The target is an AlpA family transcriptional regulator from Pseudomonas: MDFIHTDSPPIFLLRLRDVMDRVGLRSSAIYQSVQRGTFPKPIRLGDSASVAWLDQEVDAWLRTRLMSRPPNPPPRKRRLKGGHEGGQIND

The starting binder is an antibody Fv: VH: QVQLKQSGPGLVQPSQSLSITCTVSGFSLSGYNFHWVRQSPGKGLEWLGVILANGTKRYNTPFTSRLSINKDNSKSQVFFKMNSLQSNDTAIYYCARADGYDPFYMDYWGQGTLVTVSA VL: DILLTQSPVILSVSPGERVSFSCRASQSIRSNLHWYQQRTNGSPRLLIKYASILMSGIPSRFSGSGSGTDFTLSINSVESEDIADYYCQQTLELPFTFGAGTKLELK

Modelled complex:
């Protein structure tokens, strides 16, 4: 009987701390953006209050931010940690 | 009930411009991204461009010189304009919506606008 | 541009049969593939996002699998309402591109 080696599948779910590390936002900013509809909604895990984010949707959010970056942003004072520049579209 | 309603079909003479209005209802336009896609027998489904919720625009390279996508949040309308049409631009043109955080799939589509460019 | 090759061009099946649609990408797109259904005279309808995530309101007989370059859409028991063209779309990079489609018809 042959022994089959498989690579681990990609991680598809991210917990809050993983999301914070990936996107560089504090938890309050993430949840405010979810409430405003500007960040992916989490998935509930089973019957618990625990939630996770789909990796593909967090990655898509990041890729969208990069796509939205202006080529020549105007001069600015110090900005908030983890803030975004240019493309100010109201939610 | 999410709806995207497009202005009606068009017959366009060669070298003229095409304008299509996509009017949305059932949601706030400002929170979403809008794509334009056309469908023709020769090329199938072809992505033309997107206007993101924040107003940033991206066009498919062959169209950058003649395509303009705009929106008016207060009117709940997205506008498509393409100049210098030729016979190979004959197609059905669609507007399609994507969530504001994820422009990478199109969850609702307009009914399509048949555009015929006379030979 | 990333090329998507769908096969076969036409699937002819009887009601109740299982059917699978193939989509192959010219390079890895990870899971950045989406499936659409288009009925005659209709607009595209999103069935599956990110290769395997079934959209709300889509019947559970639809499923998707795959990653990298090789992707499959399946219908485990075809119904007459499933007669349509099926398209895959990649969104790893601009320009977004679609496959040429597979037509599902009844025998």

The site centres on a target helix running from Q56 to S68, with nearby loops that include G37 to P40 and R69 to P71. At the start, CDR-H3 lies against the middle of this helix, CDR-H2 covers its far end, and VL reaches R63 and residues around E57.

Binder residues are marked VH or VL, and unmarked residues belong to the target. Numbering is sequential along each chain and follows no antibody scheme. All structures and outcomes here are computed predictions, and none has been tested in the lab.

## Round 1: An arginine and a tyrosine

What happens with VH R58I and VL Y50L together? The pair ranks worse than the starting design, which remains the current lead.

VH R58 hydrogen-bonds to the backbone of M67, and VL Y50 rests against Q56. An isoleucine side chain cannot make that hydrogen bond, and leucine lacks tyrosine's broad ring. Either loss could matter, but the variant cannot be placed reliably on the target, so its new contacts are unknown.

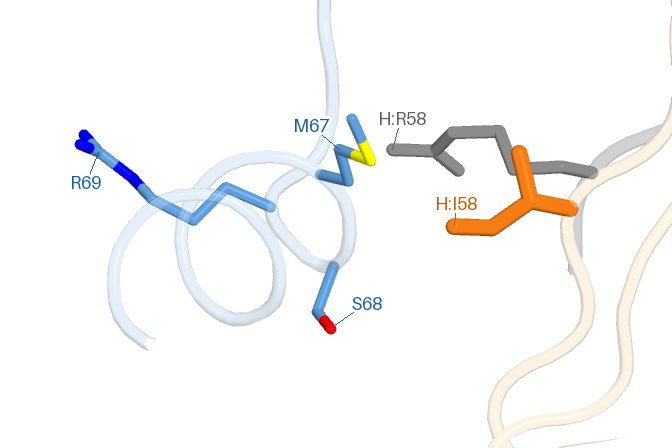
VH R58I near M67, S68 and R69, with the old side chain in gray, the new one in orange and target residues in blue. Throughout, dashed lines are the polar contacts of just the one model drawn; the description keeps to bonds found in a majority of the models.

## Round 2: Smaller side chains in VH

How does VH T56S/F104V fare? It is predicted to destabilize the complex and is dropped.

In the current lead, VH T56 touches S68, while the ring of VH F104 spans A60, R63 and M67 on successive helical turns. Valine probably cannot cover that much surface. The variant has no dependable pose, though, and the serine may share the blame.

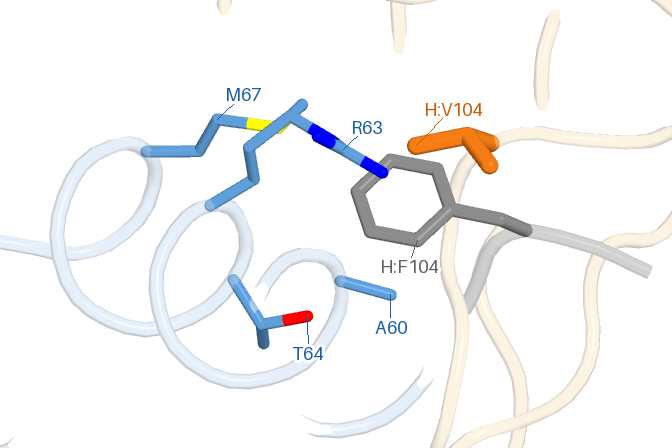
VH F104V beside the target's A60, R63, T64 and M67.

## Round 3: The CDR-H3 proline

What does VH P103V do? This edit is predicted to stabilize the complex, and the variant becomes the current lead.

The proline simply leaned on T64. Valine keeps that contact, reaches M67 and forms a backbone hydrogen bond to T64. Unlike proline, it has a backbone NH and no ring restraining the chain, which may let the loop settle against the helix. Other contacts appear too: VH N54 and VH T56 hydrogen-bond to the backbone of S68, and VH Y101 meets W61.

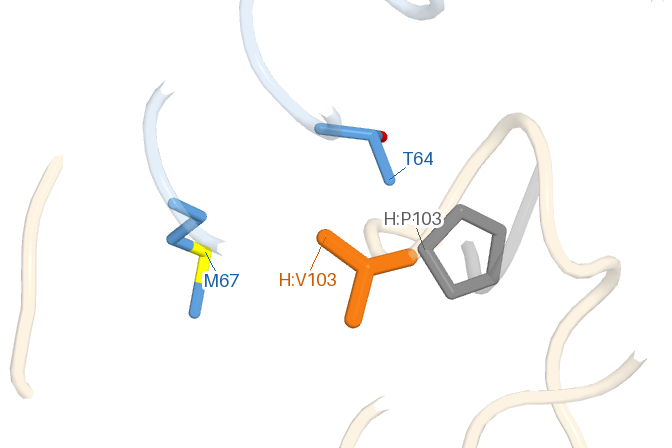
VH P103V beside the target's T64 and M67.

## Round 4: The CDR-H3 glycine

What comes of adding a methyl group with VH G100A? The ranking is essentially unchanged, and glycine stays.

Both residues only graze T64, so the methyl seems to find nothing to fill or collide with.

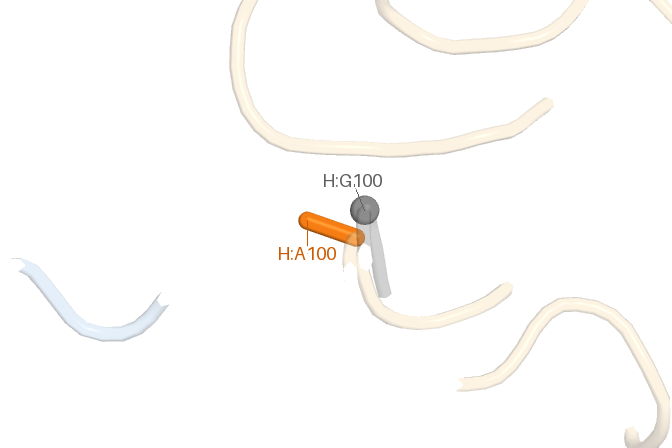
VH G100A, with no target residue near enough to be drawn.

## Round 5: One ring out, one ring in

How does VH F104T combine with VL L92F? The result is computed to be strongly unfavorable, and neither edit is kept.

VH F104 covered A60, R63 and M67, whereas threonine hardly reaches even R63. VL L92 hydrogen-bonded to R63 through its backbone, but the phenylalanine replacing it makes no lasting contact. VH L52 picks up S68, evidently too little to compensate. Both edits loosen the hold around R63, so neither can be singled out.

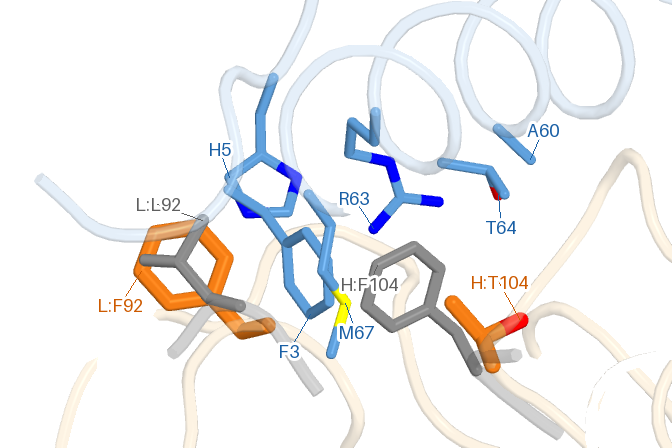
VH F104T and VL L92F with the target's F3, H5, A60, R63, T64 and M67.

## Round 6: A lysine and an aspartate

What is the effect of VH L52K/F104D? It ranks far worse, leaving the current lead in place.

Both original side chains lie against the nonpolar M67. Charged groups are costly to bury against such a surface, which may explain the result, even with R63 nearby as a possible partner for aspartate. No reliable pose emerges to confirm this.

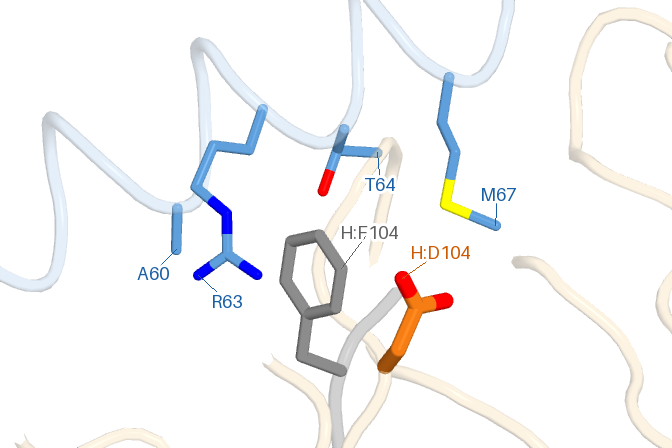
VH F104D, laid onto the earlier design's pose, with the target's A60, R63, T64 and M67.

## Round 7: The CDR-H2 threonine

What if a hydroxyl becomes a methyl, as in VH T56V? The edit is computed to be favorable and joins VH P103V in the current lead.

Threonine touched S68 and hydrogen-bonded to its backbone. Valine gives up the bond but stays against S68 and adds P70. The two side chains are nearly the same shape, so this spot appears to reward nonpolar contact with the proline ring more than it does the hydrogen bond.

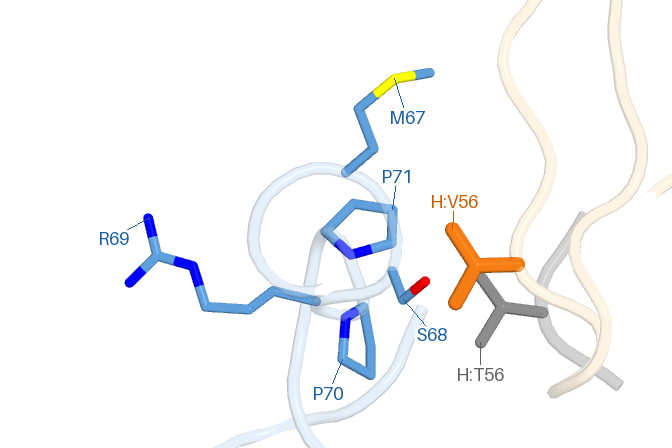
VH T56V beside the target stretch from M67 to P71.

## Round 8: An isomer in CDR-L2

Does shifting a side-chain branch with VL I53L matter? It is predicted to be harmless but no real help, and is not carried forward from this round.

Isoleucine only brushes L54, while leucine settles against I11. That new contact brings no evident benefit.

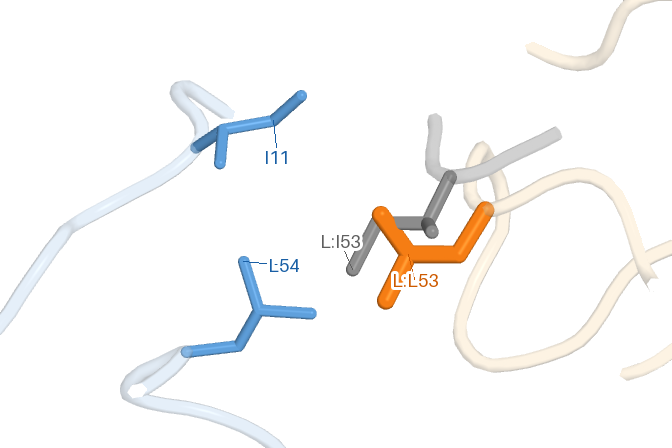
VL I53L with the target's I11 and L54.

## Round 9: The glycine in a new setting

How does VH G100A do now that VH V56 is present? It ranks about level with the current lead and is left out.

As before, glycine and alanine each make only glancing contact with T64.

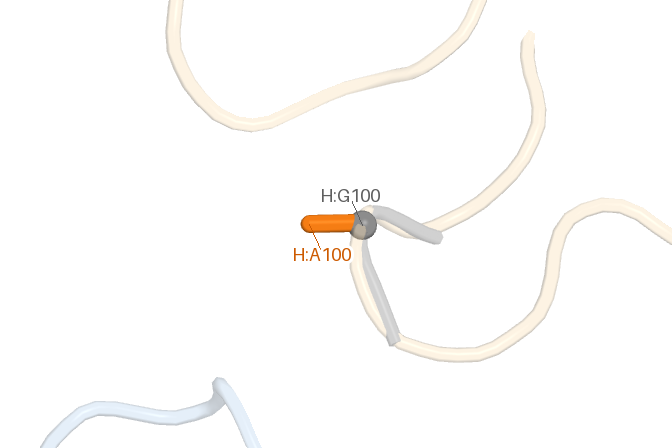
VH G100A, with no target residue within drawing distance.

## Round 10: An aspartate and a serine

What follows from VH D102G together with VL S52T? The combination is predicted to be very harmful and is discarded.

VH D102 sits against A60, while VL S52 has no consistent target contact. Glycine removes the aspartate side chain and may make CDR-H3 too flexible. That makes it the likelier cause, but the edits are not separated and the variant's placement is uncertain.

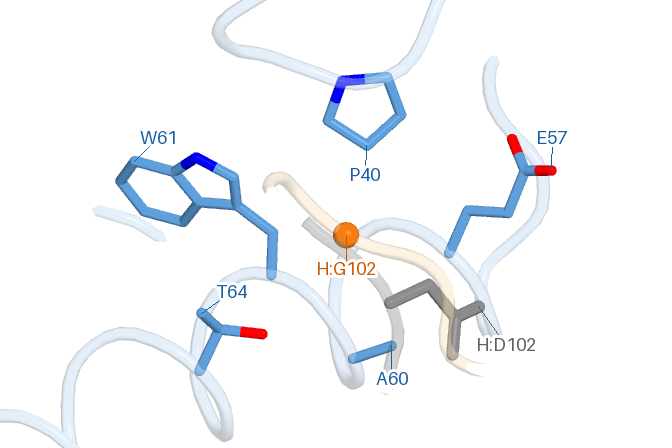
VH D102G with the target's P40, E57, A60, W61 and T64.

## Round 11: Proline again

What happens when VH V103P restores the original residue? This is predicted to destabilize the complex greatly, so valine stays.

Proline still touches T64, but it loses the backbone hydrogen bond and the contact with M67. Farther away, VH V56 parts from P70 and VL F96 from M67. Together with round 3, this suggests that VH position 103 helps seat the neighbouring loops as well as its own.

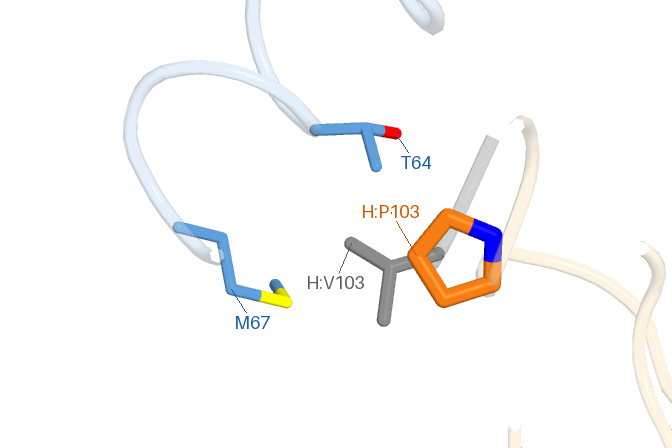
VH V103P beside the target's T64 and M67.

## Round 12: Moving a charge along CDR-H3

Where does VH D102V/F104E land? It ranks far worse than the current lead and is set aside.

At VH position 102, valine contacts A60 just as aspartate did. The glutamate forms a salt bridge with R63 but gives up the ring's packing across A60, R63, T64 and M67. Meanwhile R63 loses its hydrogen bonds to VL N32 and to the backbones of VL T91 and VL L92. The salt bridge looks like a poor trade for that network, although the valine may contribute too.

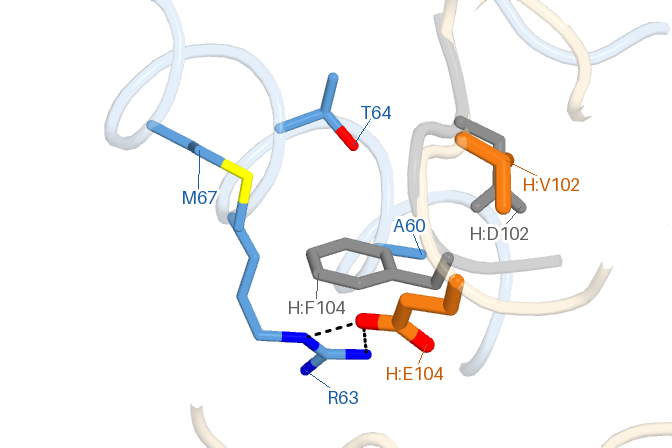
VH D102V/F104E with the target's A60, R63, T64 and M67.

## Round 13: A charge reversal and an isomer

What about VH D99K paired with VL I53L? Together they are predicted to be helpful, and both enter the current lead.

Leucine now nestles against L54, which isoleucine scarcely reached. VH position 99 makes no stable target contact as either residue, and VH Y101 loses touch with W61. Since VL I53L alone was neutral in round 8, the lysine seems to matter, by itself or with the leucine. The contacts do not show how.

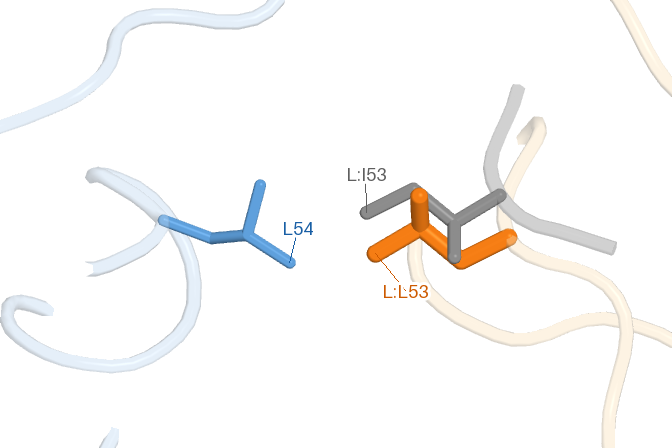
VL I53L beside the target's L54.

## Round 14: CDR-H1 and CDR-H3

What do the more restrained backbones of VH S28P/G100A bring? The pair is computed to be neutral and is not adopted.

Neither serine nor proline at VH position 28 engages the target steadily. Alanine skims G37 as well as the T64 that glycine brushed, apparently too lightly to count.

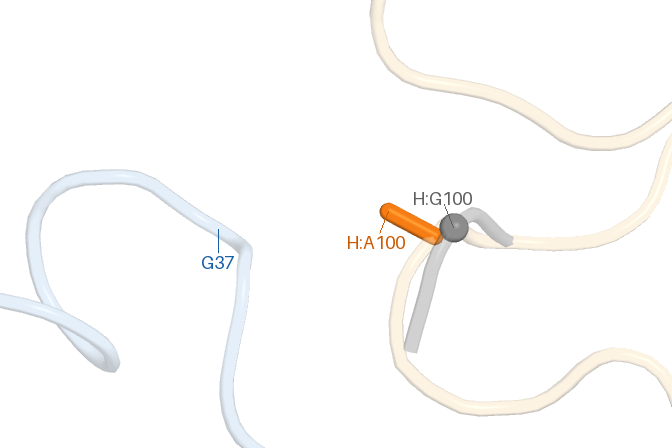
VH G100A near the target's G37.

## Round 15: Alanine by itself

And how does VH G100A perform alone, next to VH K99? It ranks about the same, so the current lead stands.

Alanine again adds just a faint touch of G37 to the one with T64. In every background tried, this position accepts the methyl without appearing to use it.

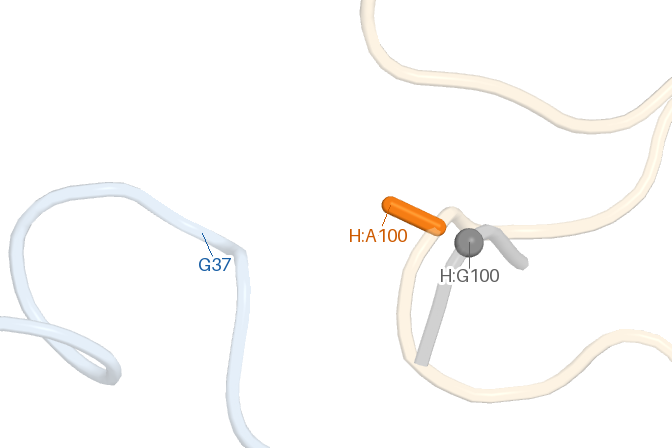
VH G100A shown with G37 of the target.

## What this target wants

The best design is the one from round 13, carrying VH T56V/D99K/P103V and VL I53L. It ranks far better than the start, and its interface is predicted with moderate confidence.

Its sequence is: VH: QVQLKQSGPGLVQPSQSLSITCTVSGFSLSGYNFHWVRQSPGKGLEWLGVILANGVKRYNTPFTSRLSINKDNSKSQVFFKMNSLQSNDTAIYYCARAKGYDVFYMDYWGQGTLVTVSA VL: DILLTQSPVILSVSPGERVSFSCRASQSIRSNLHWYQQRTNGSPRLLIKYASLLMSGIPSRFSGSGSGTDFTLSINSVESEDIADYYCQQTLELPFTFGAGTKLELK

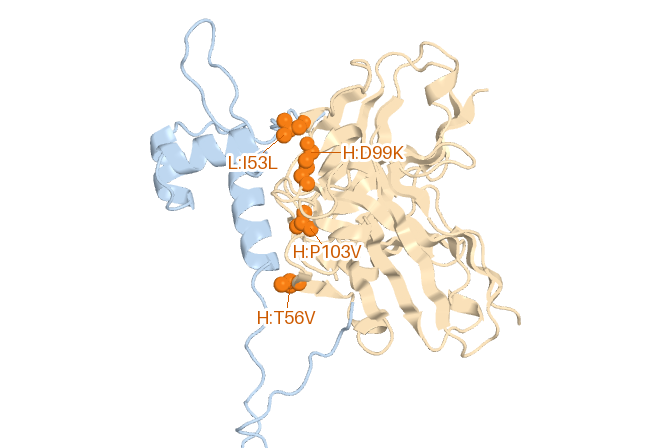
The whole final complex, with the target in pale blue, the binder in pale orange and side chains that differ from the start as orange spheres.

The predictions favor nonpolar cover over the helix face formed by A60, R63, T64 and M67. That means a large ring at VH position 104 and, at VH position 103, a residue like valine that packs while hydrogen-bonding through its backbone. VH L52, VL L94 and VL F96 also surround M67, and VH Y101 lies along the loop from G37 to P40. At the edges, the predictions prefer valine at VH position 56, against S68 and P70, and VL L53 in combination with VH K99.

Polar contacts frame this core. R63 hydrogen-bonds to VL N32 and the CDR-L3 backbone, VH N54 and VH R58 hold the target backbone from M67 to R69, and VL K49 pairs with E57. These look worth preserving, though none is tested alone.

The clearest thing to avoid is proline at VH position 103. The predictions also disfavor small or acidic replacements for VH F104, glycine in place of VH D102, and losing VH R58 along with VL Y50, although these lessons all come from paired edits.